Substitutions in a minibinder against a 2'-5' RNA ligase family protein

The target was a 2'-5' RNA ligase family protein from Cohnella.

Target sequence: MIHRCIMIFTHFTNQEMIEKIRKIYDPLYGYVDPHITLVFPFKSSIATCELEGHIRKSIRHIKQFKLTLQGITIEKGNYLFLNITKGTESLVELHKQLYTEILSDYYPDFLKTTNYKPHLTLGRTKDLNELDEAYKNCKSLVESFSERITEVTVEIIDENEKSEIEMTIELCK

Starting binder sequence: SKKRKEVEEKMKEFLKKQGFSDKAFNLFFKYNPDIDFSGYDAEELEQLFYDDYHFLIILAKKK

The two are predicted to dock like this:
Amino acid sequence: MIHRCIMIFTHFTNQEMIEKIRKIYDPLYGYVDPHITLVFPFKSSIATCELEGHIRKSIRHIKQFKLTLQGITIEKGNYLFLNITKGTESLVELHKQLYTEILSDYYPDFLKTTNYKPHLTLGRTKDLNELDEAYKNCKSLVESFSERITEVTVEIIDENEKSEIEMTIELCK
Amino acid sequence: SKKRKEVEEKMKEFLKKQGFSDKAFNLFFKYNPDIDFSGYDAEELEQLFYDDYHFLIILAKKK
């Protein structure tokens, strides 16, 4: 049984602005690169080849798309998010198609009564005082972050080392 | 209260199904000291635990 997650890793030309904030406020800095989660972490014995076949089938008709992020919000759980302003529809479609067939049993219960809201995490603080400080220090970030998304990535969350990339699957051109 | 304990027990059962121990549940509350979880319903707690998933795995490695 291994832990996996399916996500989009971002590679904006101005990504260093995101990483500067993450270095201060995101405990995952240095462990997981900036990303948007499509399939939440799950533990399974699904073989690599079976998962690859499922993903290729699920996304075969989903075209590459423009992703744009801009604006910072405080979120429940002491989170600081960078908001998505373009590409939400494609992210929602990827999320829905991936959570079919062999992955349908892993669909989180909370999403049965709420909507999937894709996001990029800038920080996760230990308390509200640090969260308020983080927001004040970052609220002037007016930059837009844009890129063409060409692939989805499967990460193995390894208990011994950094997370590993298991596979990358290209979206339809 | 009795209702709060029932919600917490259901969340512990969910976390066990996902392969987490009671230690992970207790660690979650240790790293969320300002949150009044009595104001969270079961869906909100589940979402927060999924949001913290990588964080909890990394903390388990350090120990």

All structures and binding effects below are computational predictions, not experimental measurements.

1. I58V shortened a residue in the binder's third helix that lay against the target's Leu28 and Tyr31. Compared with the starting design, its predicted binding was better. Valine kept both contacts, suggesting that a smaller hydrophobic group sufficed, although the contacts did not explain the gain. This design became the current lead.

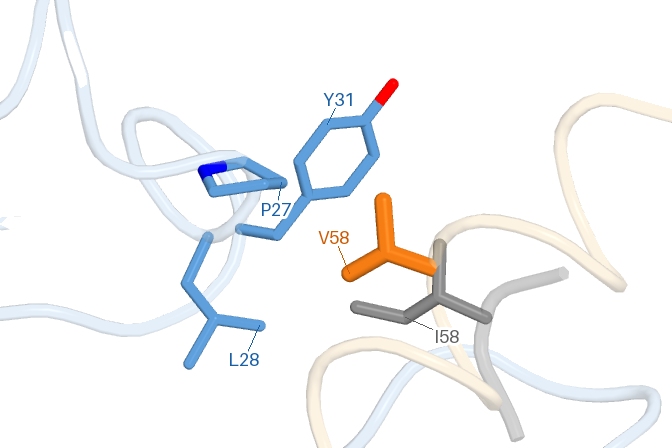
I58V beside the target's Pro27, Leu28 and Tyr31, with the old side chain gray, the new one orange and target residues blue, as in all close-ups. Throughout, dashed lines are the polar contacts of just the one model drawn; the text goes by what most predictions agree on, which may be fewer bonds.

2. In Y31W/E43W/Q47L/F55D, binder Tyr31 had grazed the target's Arg124, Glu43 and Gln47 had touched its Phe110, and Phe55 its Pro27. Glu43 had also hydrogen-bonded to target Thr113. The prediction was greatly reduced binding. No reliable complex emerged. Placing a charge against the nonpolar proline may have been costly, but no substitution could be singled out.

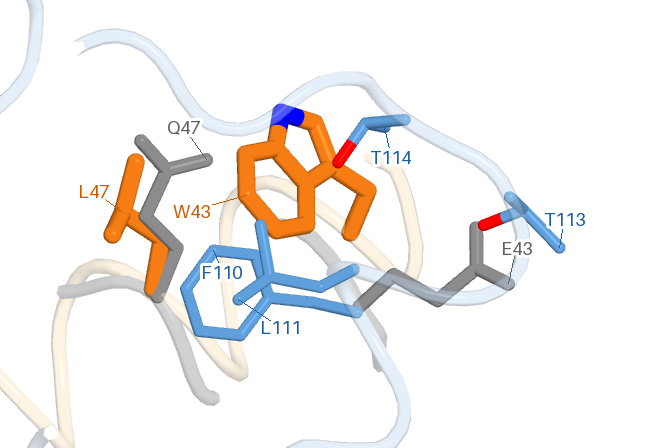
E43W and Q47L near the target's Phe110 and Thr113, with the variant laid onto the earlier design's pose.

3. F55L/I57V/A60L/K61R altered the end of the third helix. Phe55, Ile57 and Lys61 had met the target's Pro27, Ile157 and Glu161, respectively, while Ala60 had no steady partner. Modelled binding was greatly enhanced. Leu55 and Val57 preserved the old contacts, and Leu60 reached target Glu159. Arg61 lay along the target's loop from Glu159 to Lys162, hydrogen-bonding to Ser163 and the backbone of Asp158 and Glu161. Broader coverage of this acidic loop probably helped, and all four substitutions were carried forward together.

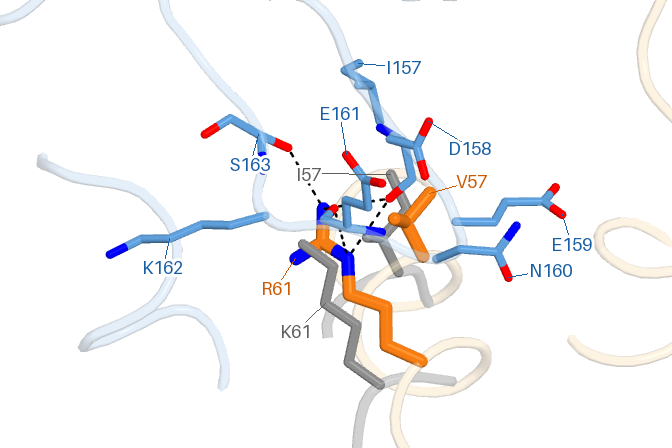
K61R and I57V beside the target segment from Ile157 to Ser163.

4. H54W replaced a third-helix histidine that nestled among the target's Cys5, Leu28, Val32 and Ile157 and hydrogen-bonded to its Glu155. Against the current lead, predicted binding was far worse. Tryptophan reached target Met7 and Ser163 but lost the hydrogen bond, while binder Phe14 and Phe20 lost contacts elsewhere. The site appeared to suit a compact polar ring better than a bulky one.

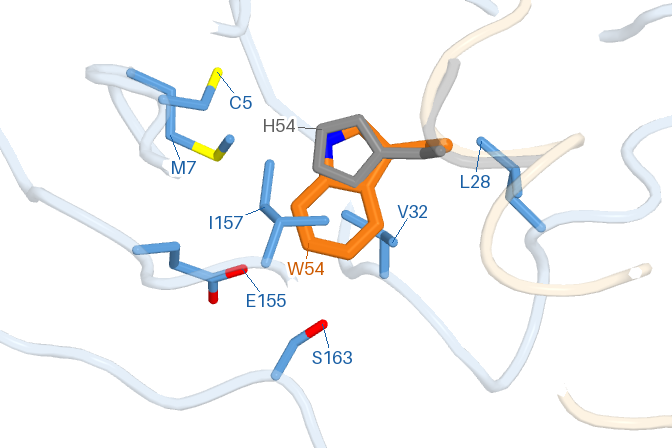
H54W among the target's Cys5, Met7, Leu28, Val32, Glu155 and Ile157.

5. G19K/E44L/Q47L/D51K came next. Gly19 had brushed the target's Lys43, Glu44 had formed a salt bridge with its Lys76, and Gln47 and Asp51 had touched its Phe110 and Tyr79, respectively. The calculation indicated much weaker binding. The binder found no dependable placement. Removing the salt bridge and putting a lysine near target Lys43 were plausible liabilities, though neither was tested alone.

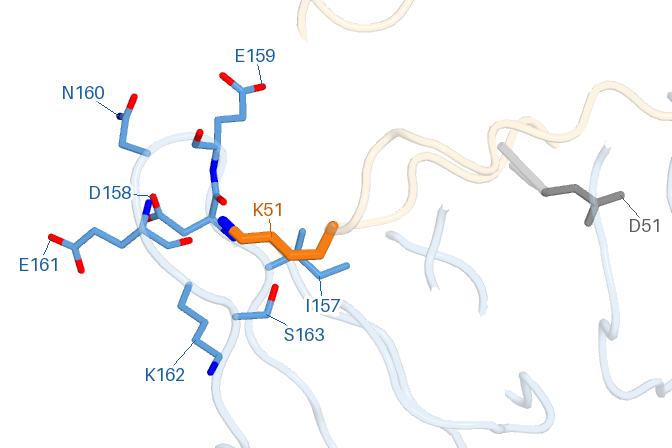
D51K, with the variant laid onto the earlier design's pose and the target's Ile157 to Ser163 drawn.

6. N32Y changed a binder loop residue that hydrogen-bonded to the target's Arg124. Binding was predicted to be diminished. Tyrosine rested against the arginine without that bond, and binder Phe14 and Phe20 again lost contacts. A small hydrogen-bond acceptor seemed more useful here than added aromatic surface.

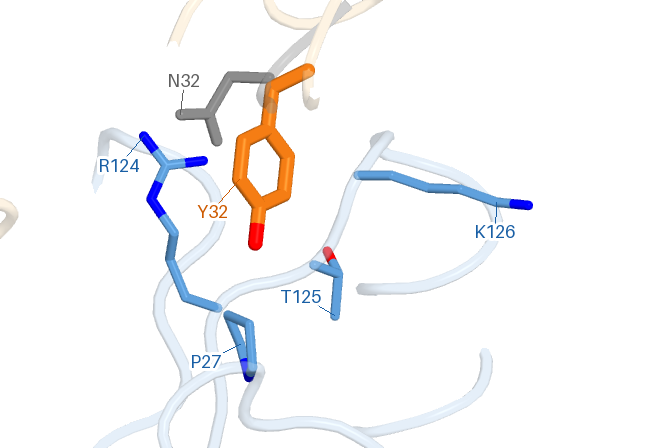
N32Y near the target's Pro27, Arg124 and Lys126, with the old binder laid onto the new pose.

7. K62M replaced a lysine near the binder's C terminus that only skimmed the target's Tyr31. Its computed binding was worse than the current lead's. Methionine sat more firmly on the tyrosine, but binder Phe14 left target Pro108 and Asp109, and Phe20 left target Pro41. The local gain may have been outweighed by a shift across the interface.

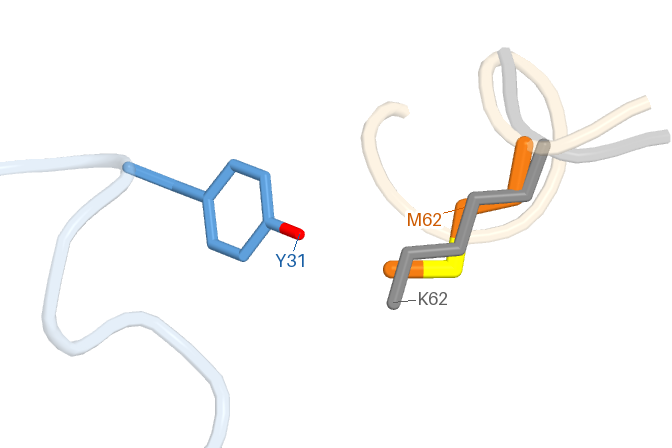
K62M beside the target's Tyr31.

8. Q18E/F20Y/D52E/R61K made four modest chemical changes. Gln18 had bonded to the target's Asp105 backbone, Phe20 had touched its His3 and Pro41, Asp52 had linked its Tyr79 and Arg124, and Arg61 had lined its acidic loop. The forecast was a large reduction in binding. Glu18 turned to target Lys43, Tyr20 bonded to His3 but lost Pro41, and Lys61 covered less of the loop. Glu52 kept both partners but lost a backbone hydrogen bond. Several small losses may have accumulated.

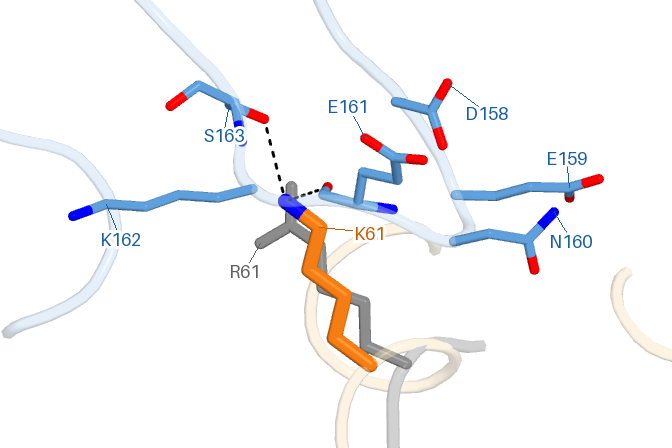
R61K beside the target segment from Asp158 to Ser163.

9. In E43K/D52H/V58A/L60H, the original residues had contacted the target's Phe110, Tyr79 and Arg124, Tyr31, and Glu159, in that order. Predicted binding was sharply diminished. Lys43 and Ala58 kept their partners, but His60 had no lasting contact. His52 merely leaned on target Arg124, giving up the salt bridge and the bonds to Tyr79. Losing that acidic anchor was a likely contributor.

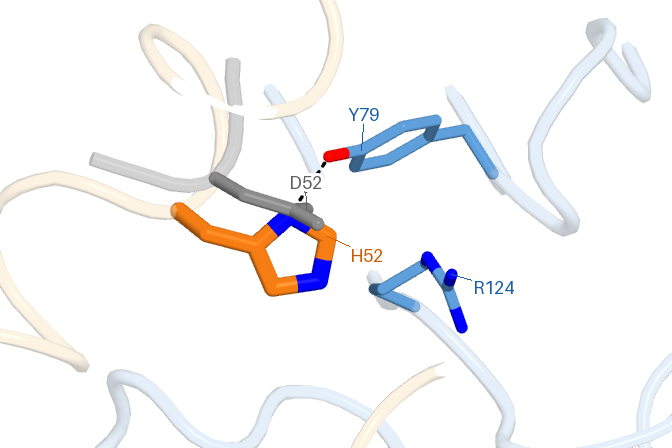
D52H beside the target's Tyr79 and Arg124.

10. F14Y/Y40W changed two aromatic residues. Phe14, in the first helix, had rested on the target's Pro108 and Asp109; the loop residue Tyr40 had touched its Lys76 and bonded to its Gly77 backbone. Relative to the current lead, modelled binding was better. Tyr14 gained a hydrogen bond to the Asp109 backbone, and Trp40 covered both Lys76 and Gly77. Either the added hydroxyl or the broader ring could have helped. Both were retained.

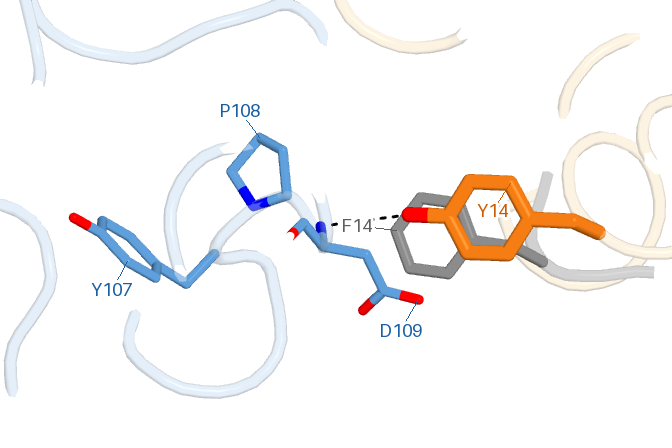
F14Y beside the target's Tyr107, Pro108 and Asp109.

11. K23R exchanged one basic residue for another at a second-helix position with no stable target contact. The prediction was reduced binding. Arginine likewise found no partner, so the contacts left this result unexplained.

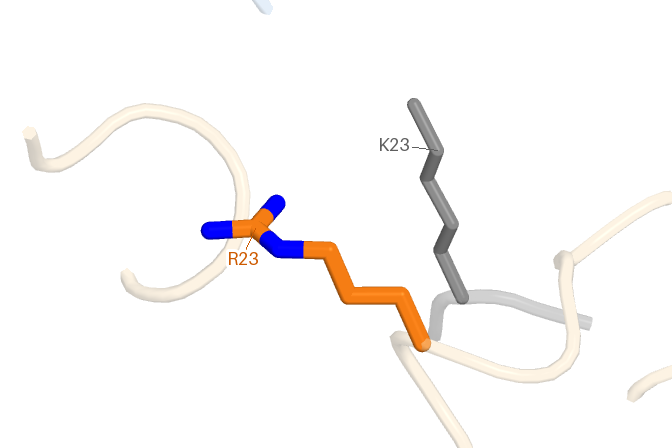
K23R, with no target residue close enough to be drawn.

12. Q18R/K62Y replaced Gln18, which in the current lead just reached the target's Lys43, and Lys62, which now lay against and hydrogen-bonded to its Tyr31. Binding was computed to be greatly diminished. No convincing binding arrangement was found. Together with K62M, this hinted that position 62 preferred lysine, although the two substitutions were not separated.

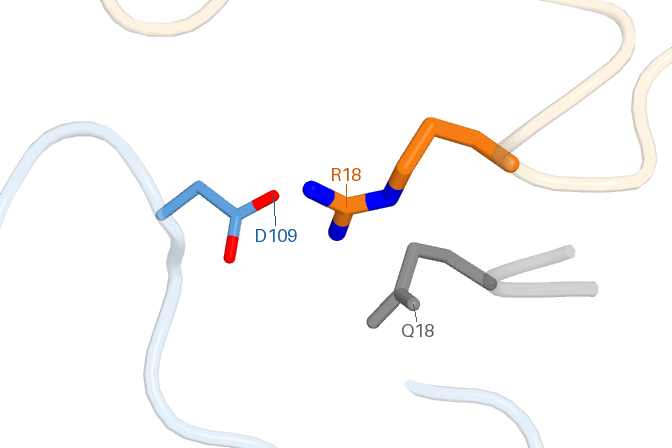
Q18R near the target's Asp109.

13. In F20Y/S21D/E44F/Y50L, Phe20 had touched the target's His3 and Pro41, Ser21 had bonded to its Glu159, and Glu44 had paired with its Lys76. Tyr50 had sat among its Phe40, Pro41, Pro108 and Phe110. Predicted binding was judged far worse than the current lead's. The complex could not be modelled with confidence. Leucine may have underfilled the ring-lined patch, Asp21 may have repelled Glu159, and Phe44 could form no salt bridge.

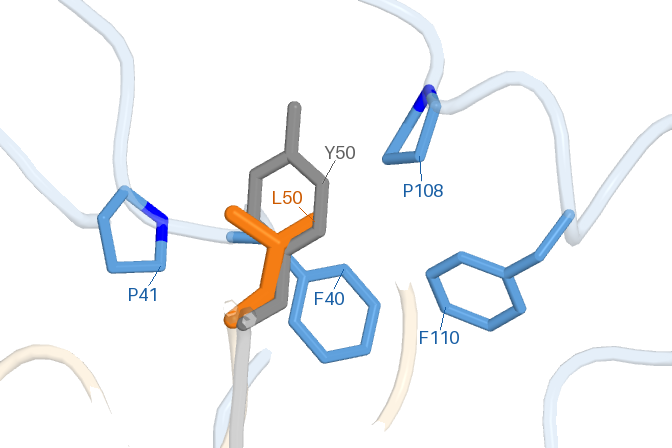
Y50L among the target's Phe40, Pro41, Pro108 and Phe110.

14. E46Y/H54S altered two third-helix positions. Glu46 had bonded to the backbone of the target's Asp109 and Phe110, despite the aspartate's like charge, and His54 had occupied the site beside its Glu155. The model pointed to greatly reduced binding. No trustworthy placement resulted. Serine was probably too small to replace the histidine, and tyrosine lacked the carboxylate suited to accepting backbone hydrogen bonds; their shares remained unknown.

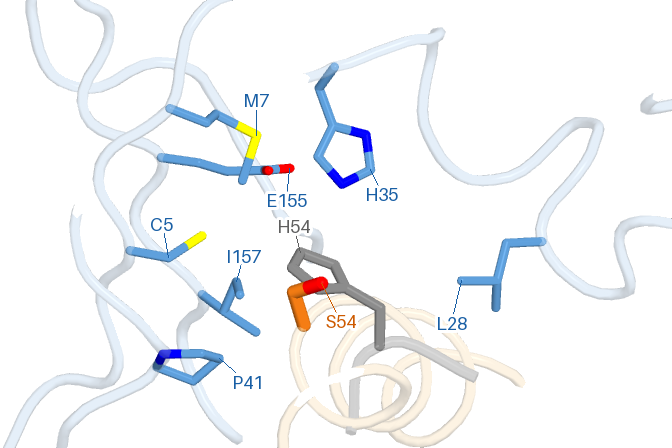
H54S near the target's Cys5, Leu28, Glu155 and Ile157.

15. M11L/Y14K/Y31I/R61K touched all three helices. Met11 had no steady partner, Tyr14 had bonded to the target's Asp109, binder Tyr31 had lain on its Arg124 and Lys126, and Arg61 had lined its acidic loop. Predicted binding was essentially unaffected. Leu11 made no lasting contact and Ile31 only grazed Arg124, but Lys14 formed a salt bridge with Asp109 and Lys61 kept the loop hydrogen bonds. Gains may have offset losses, and arginine did not appear indispensable at position 61. The current lead stood.

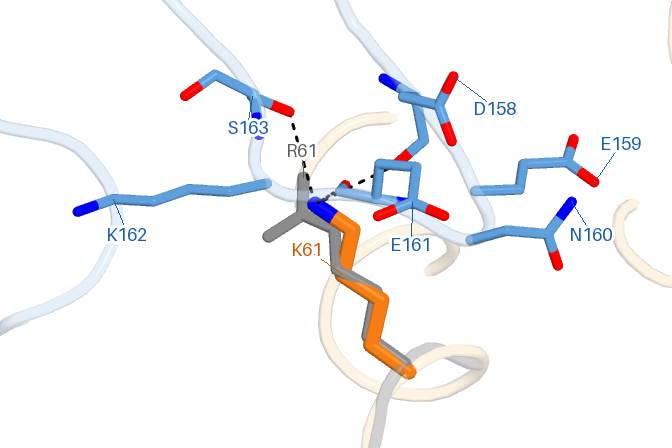
R61K alongside the target's Asp158 to Ser163.

16. In Q18R/K23R/Y31I/D51E, Gln18 had scarcely reached the target's Lys43, Lys23 had lacked a partner, binder Tyr31 had rested on its Arg124 and Lys126, and Asp51 had contacted its Tyr79. Against the current lead, computed binding was better. Arg18 formed a salt bridge with target Asp109 and bonded to the backbone of Tyr106 and Tyr107. Glu51 added a hydrogen bond to target His119, the Ile31 backbone bonded to Arg124, and Arg23 brushed Glu159 and Asn160. The new polar contacts offered a plausible explanation, and all four substitutions were kept. Since Q18R and K23R had each appeared in poorer designs, context evidently mattered.

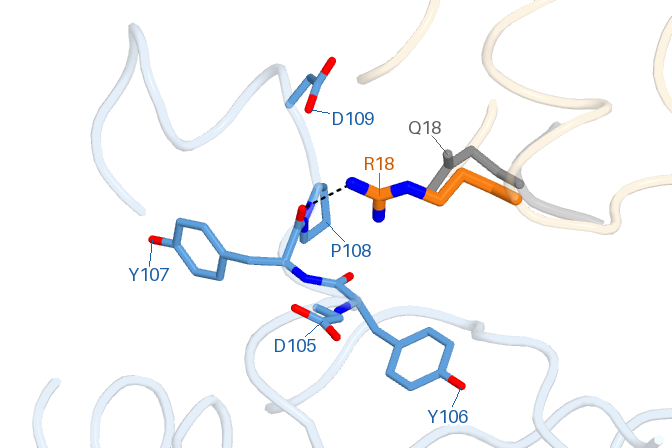
Q18R beside the target segment from Asp105 to Asp109.

17. In Y14T/I35E/E51Y/R61K, Tyr14 had bonded to the target's Asp109, Ile35 had touched its Gly77, Glu51 had engaged its Tyr79 and His119, and Arg61 had followed its acidic loop. The prediction was little change in binding. Thr14 lost the hydrogen bond, Glu35 lost contact and Lys61 covered less of the loop, whereas Tyr51 settled among target Phe40, Tyr79, Phe81 and His119. This aromatic packing may have compensated. The substitutions were not adopted.

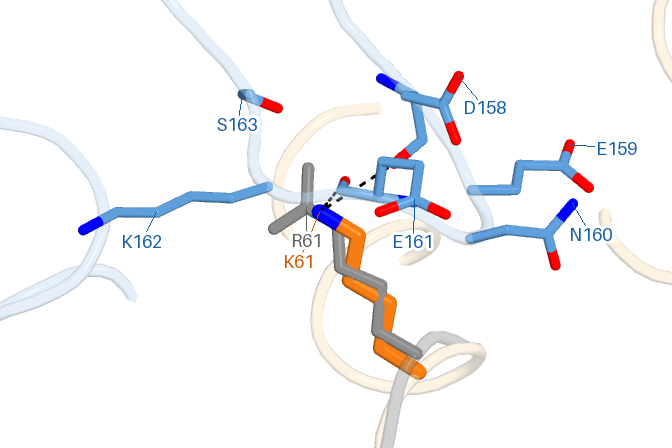
R61K next to the target's Asp158 to Ser163.

Design 16 was the best overall, with a confidently modelled interface and far better predicted binding than the start. It carried F14Y/Q18R/K23R/Y31I/Y40W/D51E/F55L/I57V/I58V/A60L/K61R.

Final binder sequence: SKKRKEVEEKMKEYLKKRGFSDRAFNLFFKINPDIDFSGWDAEELEQLFYEDYHLLVVLLRKK

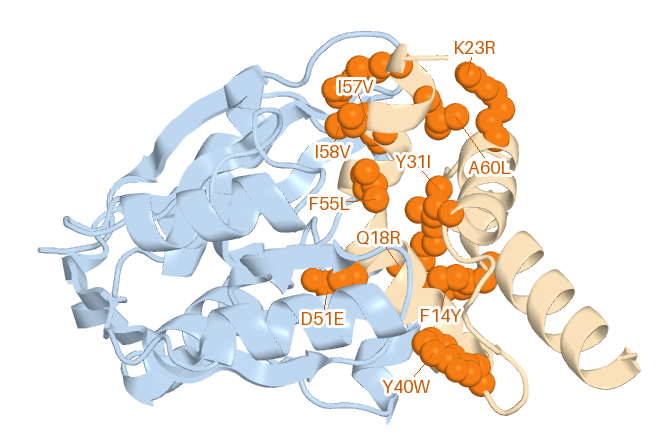
The final complex, with the target pale blue, the binder pale orange and side chains that differ from the start as orange spheres.

The predictions favored a binder whose third helix carried most of the interface. Single substitutions supported histidine at 54 beside the target's Glu155, asparagine at 32 facing its Arg124, and valine at 58 and lysine at 62 against its Tyr31. Combined substitutions gave weaker support for keeping Tyr50 in the target's aromatic and proline patch, Phe20 on its Pro41, Glu46 at the backbone of its Asp109 and Phe110, and acids at 44 and 52 opposite its Lys76 and Arg124.

The favored designs also placed aliphatic residues at 55, 57 and 60, a long basic residue at 61 along the target's acidic loop, tryptophan at 40 beside its Lys76 and arginine at 18 near its Asp109. Position 14 accepted several side chains, and position 51 accepted glutamate or tyrosine. The models argued against enlarging or shrinking His54, removing the salt-bridging acids, and trading established hydrogen bonds for hydrophobic bulk at positions 32 and 62.